A glycine in a short loop, just past the end of a helix, sits in the middle of this site, with no side chain to cover its backbone. It belongs to a helix-turn-helix domain-containing protein from Kitasatospora, and the binder is a 125-residue nanobody. Nothing here is measured; every structure and every effect on binding is predicted.

Target sequence: MPPRTTPNDYQQAVRREVGARVLSLRRQAGLSQEDLGEHAGMDRRTIGRIENGTVAGTLDQLSAIARAIGVPPWRLLRDE

Starting nanobody: DVQLVESGGGLVQPGGSLRLSCAASGRTKDIVLMGWFRQAPGKEREFVVAINWAGDTEDAVSLEGRFTISRDNAKNTVYLQINSLRPEDTAVYYCASAKYYDFFELRSPSFYDYWGQGTLVTVSS

Computed backbone of the complex, before any changes:
Amino acid sequence: MPPRTTPNDYQQAVRREVGARVLSLRRQAGLSQEDLGEHAGMDRRTIGRIENGTVAGTLDQLSAIARAIGVPPWRLLRDE
Amino acid sequence: DVQLVESGGGLVQPGGSLRLSCAASGRTKDIVLMGWFRQAPGKEREFVVAINWAGDTEDAVSLEGRFTISRDNAKNTVYLQINSLRPEDTAVYYCASAKYYDFFELRSPSFYDYWGQGTLVTVSS
């Protein structure tokens, strides 16, 4: 069985959910994608892809995003 | 720089309640996390409770929910409501602020960038 390189439906749903939360929290924090990228140590395009759910954020990327936004990391996985 | 000023301390009887305030001024845009710490005579400064800009709170489990933090964003002020006061709650209470959120470090005084002068709470025996 070949290794999986394409996300399955569940993985896609999680990517979209996490991305939507990054977008929402970033806007609530008053940060542009550029601002968030600067504070989290990644470029604007990477932030955009994570927000759109087109790439999986690594644990390190997501934790850096949460820290830059000023929320706990689990806030990216659920509302509370 | 950020300036923090605590108020609301005083003498109270056991079982009473008290509300402390911490007003922030200066570079308040840099404030992501605000916390309350306390220091009883002869003891180390200990974590009480913290709140971030989004309203997420963390409290010291040992305090059993008697300490509630809230904030008023329009006034750049956080409040500490202390209920069911006990003589062991006697301490100088300090407000502190940090520019980052770190779930693992927020209980450590060394994580916080700015501190108030403290306000004394005395609970009579």
């Amino acid at each position: 069985m070949p290794p999986r390189t394409t996300p399955n439906d569940y993985q896609q749903a999680v990517r979209r959910e996490v991305g939507a939360r990054v977008l929402s929290l970033r806007r609530q924090a008053g940060l542009s994608q550029e601002d968030l990228g600067e504070h989290a140590g990644m470029d604007r395009r990477t932030i955009g892809r994570i927000e759109n759910g087109t790439v999986a954020g690594t644990l390190d990327q997501l934790s850096a995003i949460a820290r830059a936004i000023g929320v706990p990391p689990w806030r990216l996985l659920r509302d509370e | 720089d950020v300036q923090l000023v605590e108020s609301g301390g005083g003498l109270v009887q056991p079982g009473g309640s008290l509300r402390l305030s911490c007003a922030a001024s200066g570079r308040t845009k840099d404030i992501v996390l605000m916390g309350w710490f306390r220091q009883a005579p002869g003891k180390e400064r200990e974590f009480v409770v913290a709140i971030n800009w989004a309203g997420d709170t963390e409290d010291a489990v040992s305090l059993e929910g008697r300490f509630t933090i809230s904030r008023d964003n329009a006034k750049n002020t956080v409040y500490l409501q202390i209920n069911s006061l006990r003589p062991e709650d006697t301490a100088v209470y300090y407000c502190a602020s940090a520019k980052y959120y770190d779930f693992f470090e927020l209980r450590s005084p060394s994580f916080y960038d700015y501190w108030g002068q403290g306000t004394l709470v005395t609970v009579s025996s």

Numbering is sequential along each chain, with no antibody scheme. At the start, the binder's N52 and W53 in CDR2 hydrogen-bond to the backbone of that glycine, the target's G70, while V32 in CDR1 rests against it. In CDR3, Y100 lies on the target's R67, Y101 covers G70, V71 and P72, and F103 meets W74. Each round mutates the parent sequence, meaning the best design so far.

Round 1. The D56→W variant, altered in CDR2, is predicted to bind the target far worse. The aspartate packs on the target's P72 and forms a salt bridge with R75. Tryptophan gives up that charge pair and adds bulk, but the variant has no reliable pose to show which matters. The parent stays.

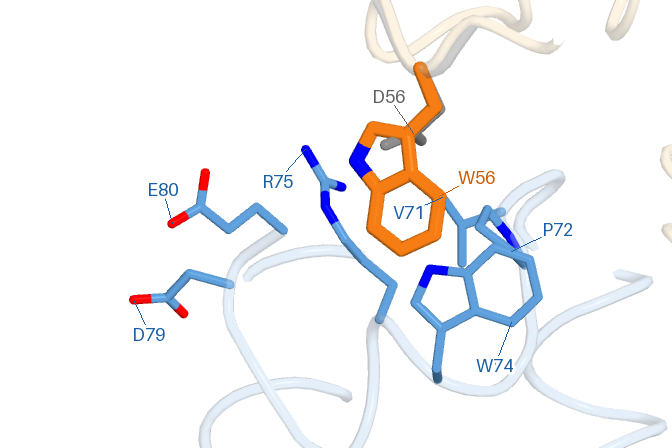
D56→W laid onto the earlier pose near P72, W74 and R75, with the old side chain gray, the new one orange and target residues blue. The close-ups each come from a single predicted structure, whose polar contacts are dashed; the text goes by what most predictions agree on, which may be fewer bonds.

Round 2. With N52→S, binding to the target drops, per model. Serine keeps the hydrogen bond to the target's G70 backbone and packs there too, but the pose shifts. The binder's Y101 gains a backbone hydrogen bond with R67, while W53 loses its bond to G70 and its packing on Q28, and V32 leaves G70. The losses seem to outweigh the gains, and N52 is kept.

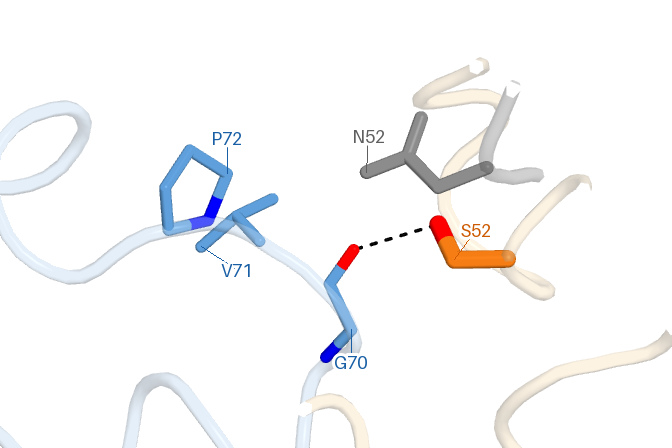
N52→S beside the target's G70, V71 and P72.

Round 3. As a variant of the parent sequence, W53→I with D56→W is expected to be a far weaker binder. W53 spans the target's Q28, A29 and I69 through V71, hydrogen-bonding to the I69 and G70 backbones. No dependable pose emerges, but D56→W alone has the same effect, so this says little about isoleucine. Neither is kept.

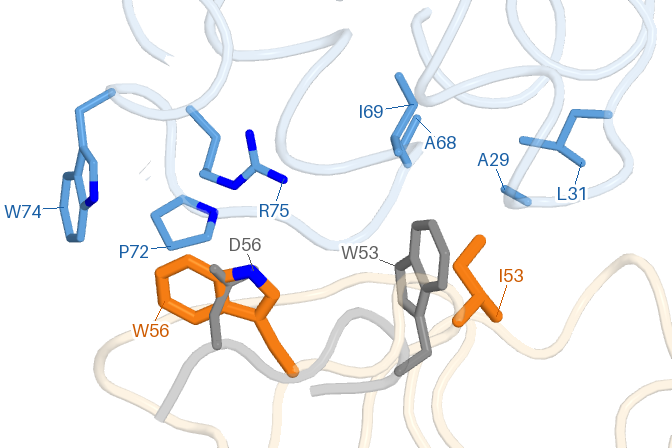
W53→I and D56→W with the target's A29, I69, P72 and R75.

Round 4. The Y100→G variant is predicted to bind the target better. The tyrosine's packing on the target's R67 disappears, glycine makes no steady contact, and the binder's V32 comes off G70. Lost contacts do not explain a gain; perhaps the ring crowds this spot, or glycine lets CDR3 settle more easily. G100 enters the parent sequence.

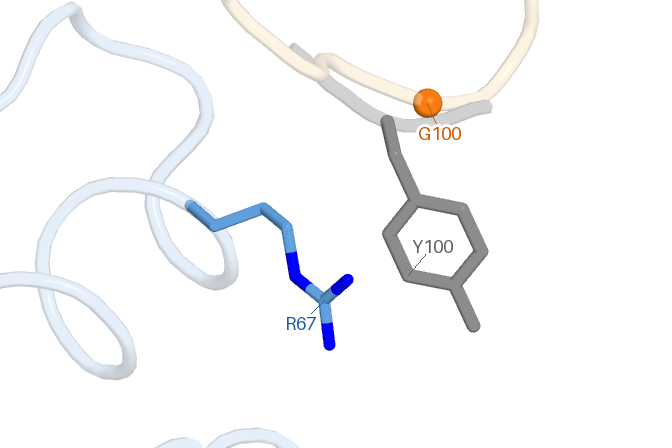
Y100→G next to the target's R67.

Round 5. With W53→I alone, binding falls steeply, per model. Isoleucine still packs around the target's Q28, A29 and V71, and its backbone bonds to Q28, but the tryptophan's hydrogen bonds to I69 and G70 are gone. The binder's D56 also leaves P72. New contacts from V32 to G70 and Y101 to R67 apparently cannot compensate, so W53 stays.

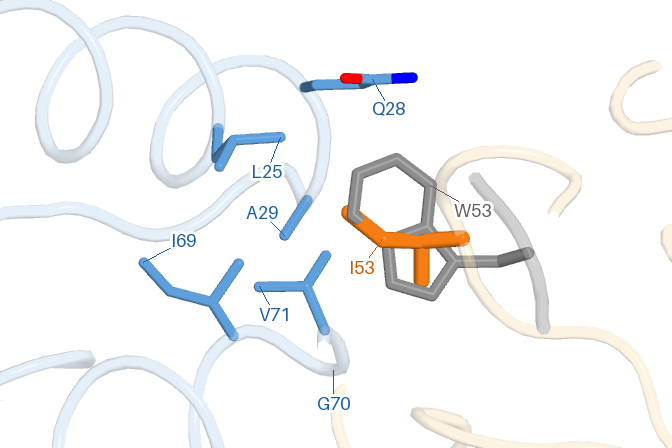
W53→I among the target's Q28, A29, I69, G70 and V71.

Round 6. As a variant of the parent sequence, N52→S with W53→I is a stronger predicted binder. The pose shifts: S52 bonds to and packs on the target's G70, I53 moves to A29 and L31, and A54 settles on I69. Y101 gains packing and a backbone hydrogen bond at R67. These appear to offset the loss of D56's packing on P72 and R75 and of a salt bridge from the binder's D102 to R67. Each mutation has hurt alone, which suggests that the two smaller residues need each other to reseat CDR2. Both carry forward.

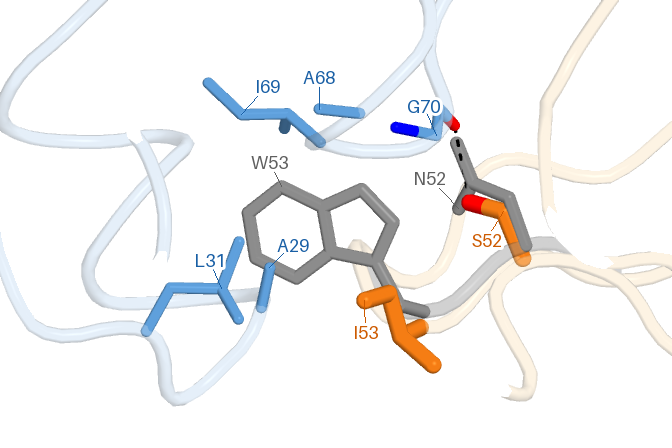
N52→S and W53→I near the target's A29, L31, I69 and G70, with the old binder laid onto the new pose.

Round 7. The I53→L and A54→R variant is modelled to bind the target far worse. The parent's two side chains sit on nonpolar target residues, I53 on A29 and L31 and A54 on I69. A long, charged arginine plausibly fits badly there, but with no trustworthy pose and two changes, the cause is unsettled. Both are dropped.

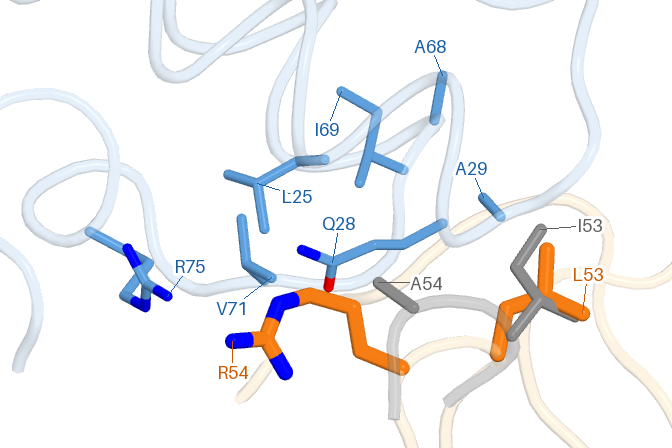
I53→L and A54→R near the target's L25, A29 and I69.

Round 8. With K99→Q in CDR3, binding holds about steady, per model. Neither lysine nor glutamine keeps contact with the target, which probably explains why removing the charge matters so little. The parent retains K99.

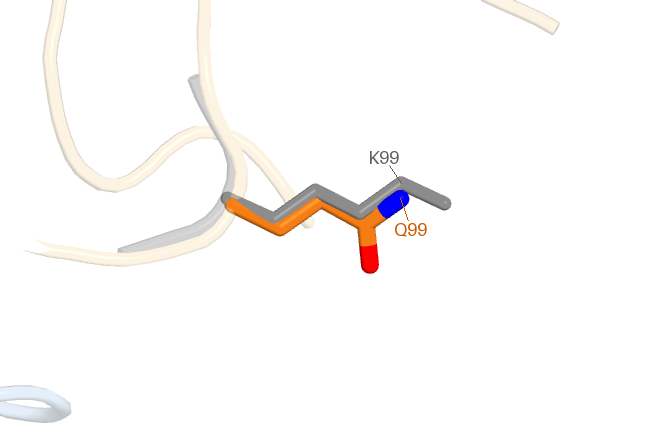
K99→Q, with no target residue close enough to draw.

Round 9. As a variant of the parent sequence, S52→R with A54→V is computed to be a far weaker binder. The small originals fit against the target's G70 and I69. Either larger replacement could push CDR2 off that loop, though no credible pose is available to check. The parent is unchanged.

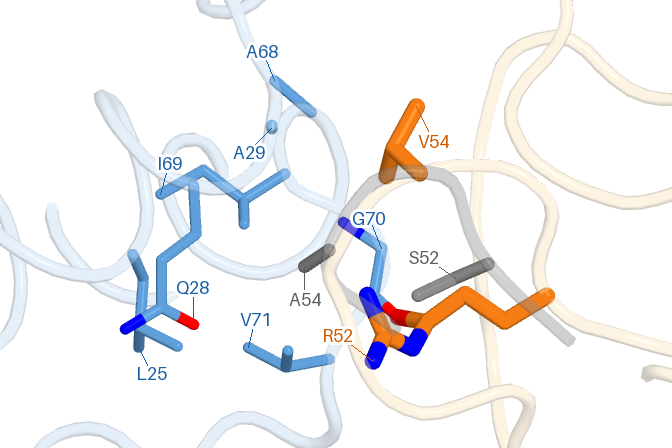
S52→R and A54→V around the target's I69, G70 and V71.

Round 10. The I53→W and G100→F variant is predicted to bind the target far worse. Tryptophan keeps the packing on the target's A29 and L31 and bonds to the A29 backbone, without recovering its earlier bonds to I69 and G70. Phenylalanine packs on R67, which glycine only grazes. The added contacts do not explain the decline. It echoes the results of pairing S52 with W53 and of removing the ring at 100, but neither change is isolated here, and neither is kept.

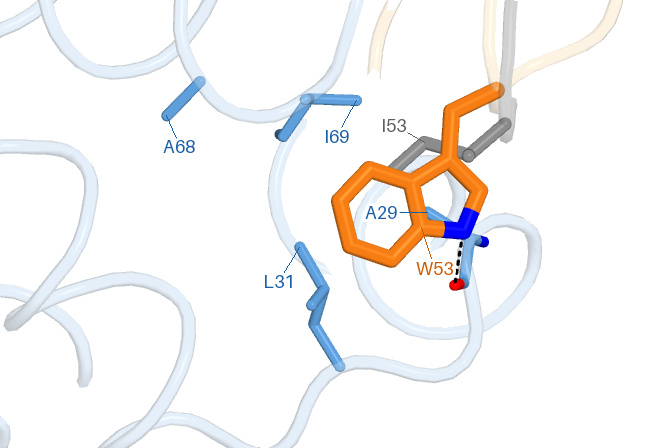
I53→W beside the target's A29, L31, A68 and I69.

Round 11. With S52→G and Y101→F, binding drops, per model. Glycine loses serine's hydrogen bond and hardly reaches the target's G70. Phenylalanine still covers G70 through P72 and keeps the backbone bond with R67, but no longer packs on that arginine. The binder's I53 moves onto I69 and G70 as A54 leaves I69. Either missing hydroxyl could be responsible, and the parent keeps both.

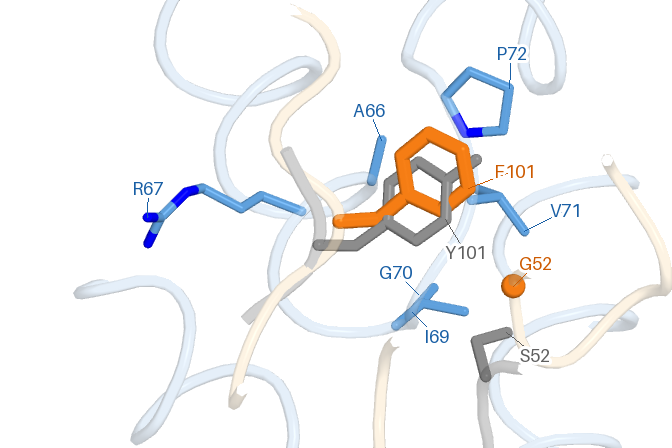
S52→G and Y101→F along the target's R67, G70, V71 and P72.

Round 12. As a variant of the parent sequence, V32→R with F103→Y is predicted to be about equally effective. Valine packs on the target's A68, whereas arginine hydrogen-bonds to the A29 and A68 backbones and lies on I69 and G70. Either ring at 103 meets W74. In the shifted pose, I53 gains backbone bonds to Q28 and G70, but S52 loses G70 and A54 loses I69. This looks like an even trade, and the parent stands.

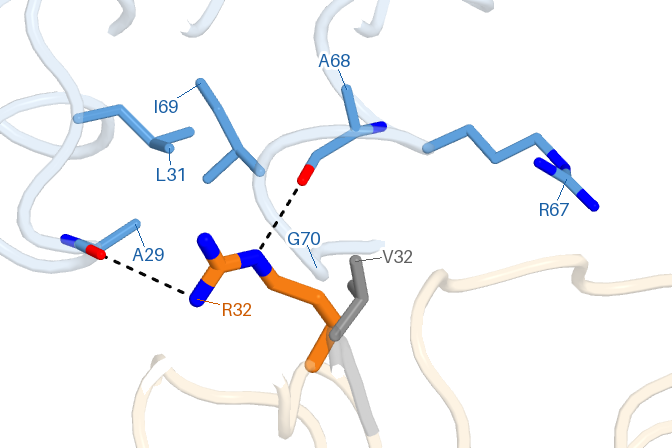
V32→R near the target's A29, A68, I69 and G70.

Round 13. The A54→W and F111→Y variant is expected to bind the target far worse. In the parent, A54 rests on the target's I69, while F111 in CDR3 only brushes R67. The variant has no convincing pose. The jump in size at 54 is the likelier cause, though this pair cannot establish it. Both are discarded.

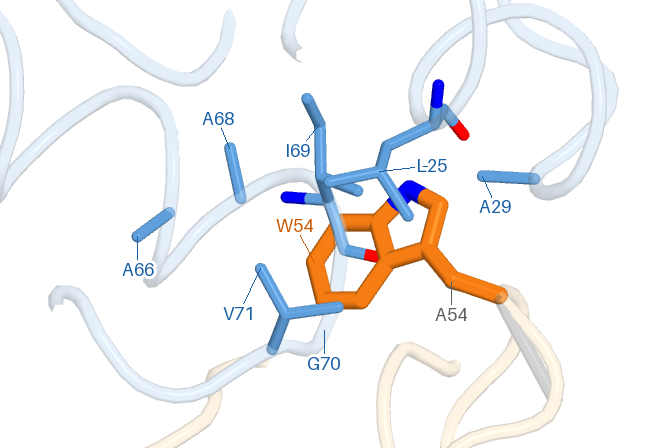
A54→W laid onto the earlier pose near the target's A68, I69 and G70.

Round 14. With A54→T and F111→E, binding falls sharply, per model, and no reliable pose remains. Threonine brings a polar, branched side chain to the spot facing the target's I69. Glutamate could in principle pair with R67, but replacing an aromatic ring may also unsettle CDR3. The effects cannot be separated, and the parent stays.

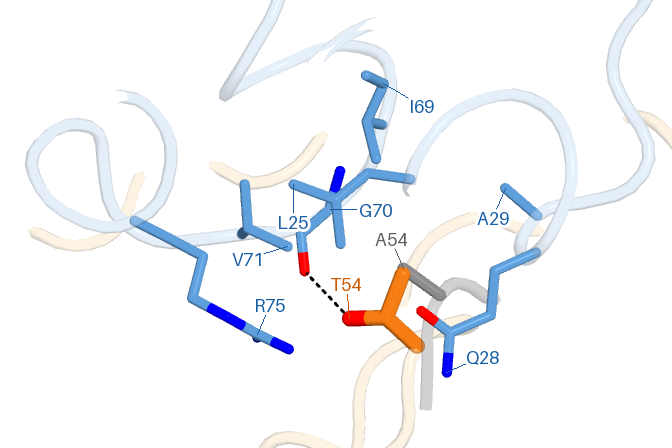
A54→T near the target's L25, A29 and I69.

Round 15. As a variant of the parent sequence, A54→W alone is a far weaker predicted binder. Again no dependable pose forms, so this mutation is enough to account for round 13. Every larger residue tried at 54 comes with the same failure, suggesting little room against the target's I69. A54 remains.

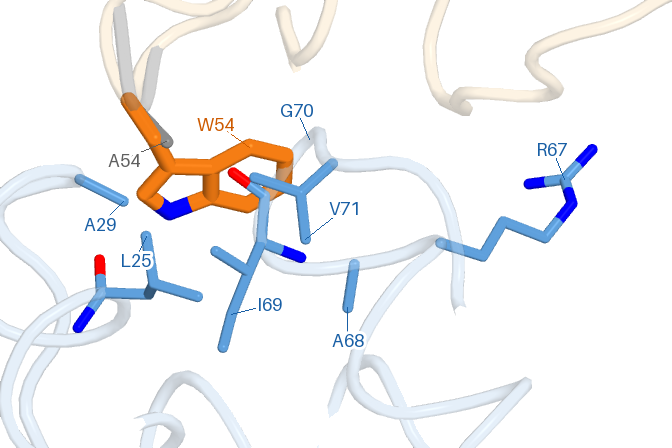
A54→W laid onto the earlier pose beside the target's L25, A29 and I69.

Round 16. The D56→W and F103→Y variant is predicted to bind the target better. In this parent, D56 has only its salt bridge with the target's R75. Tryptophan instead packs on both P72 and R75, a natural fit for a flat ring against a proline and an arginine. Y103 meets W74 as phenylalanine does. The contrast with round 1 may reflect the reseated CDR2, although neither mutation is tested alone in this parent. Both carry forward.

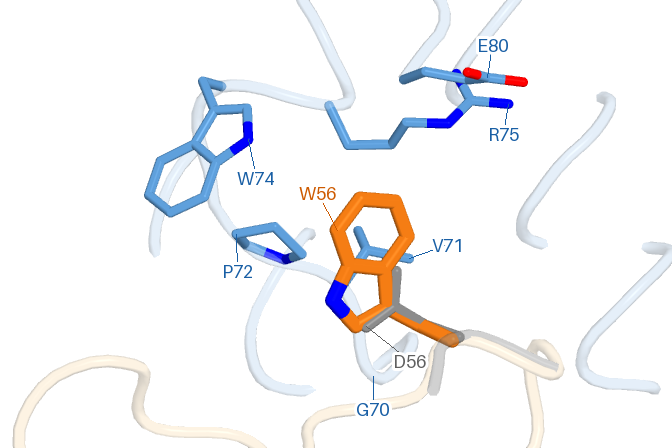
D56→W beside the target's P72, W74 and R75.

Round 17. With D30→E in CDR1 and Y103→G, binding holds roughly level, per model. D30 only skims the target's H39, and glutamate makes no lasting contact. Glycine gives up the packing on W74, so that contact may be dispensable, unless the two changes offset each other. The parent is retained.

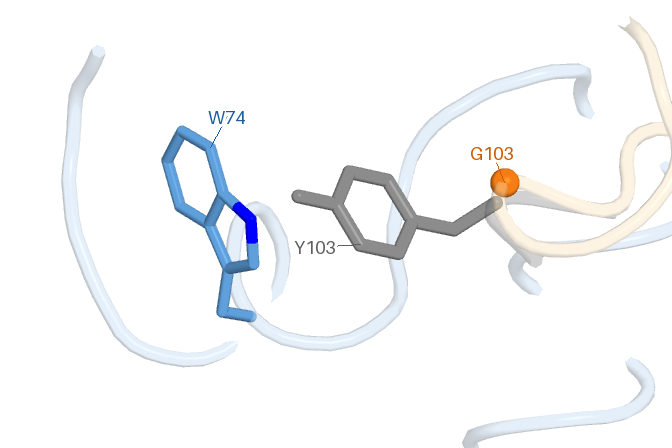
Y103→G next to the target's W74.

The best design is the round 16 variant, carrying N52→S, W53→I, D56→W, Y100→G and F103→Y. It has a confidently modelled interface and is predicted to bind far better than the start.

Final nanobody: DVQLVESGGGLVQPGGSLRLSCAASGRTKDIVLMGWFRQAPGKEREFVVAISIAGWTEDAVSLEGRFTISRDNAKNTVYLQINSLRPEDTAVYYCASAKGYDYFELRSPSFYDYWGQGTLVTVSS

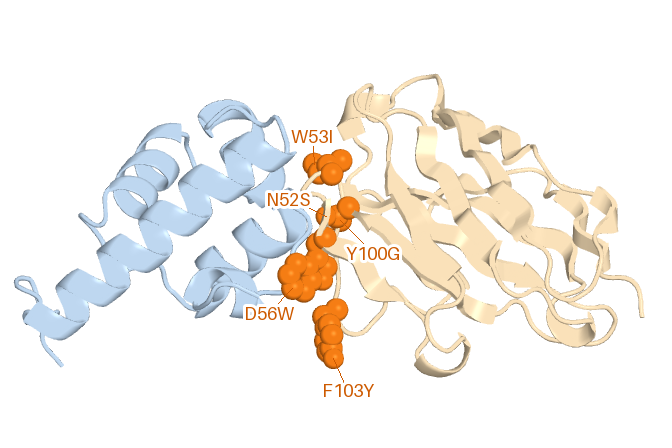
The final complex, target pale blue and binder pale orange, with side chains that differ from the start as orange spheres.

The predictions favor a binder that fits closely around the target's R67 to P72 stretch. In CDR2, they prefer a small hydrogen-bonding serine at 52 for the G70 backbone, paired with isoleucine at 53 on A29, and alanine at 54 against I69. With that arrangement, tryptophan at 56 can cover P72 and R75. In CDR3, they favor glycine at 100 and tyrosine at 101, which lies across G70 to P72 and bonds backbone to backbone with R67. Positions 30, 32, 99 and 103 appear more tolerant. The models argue against enlarging 54, placing a ring at 100, or making only one of the paired changes at 52 and 53.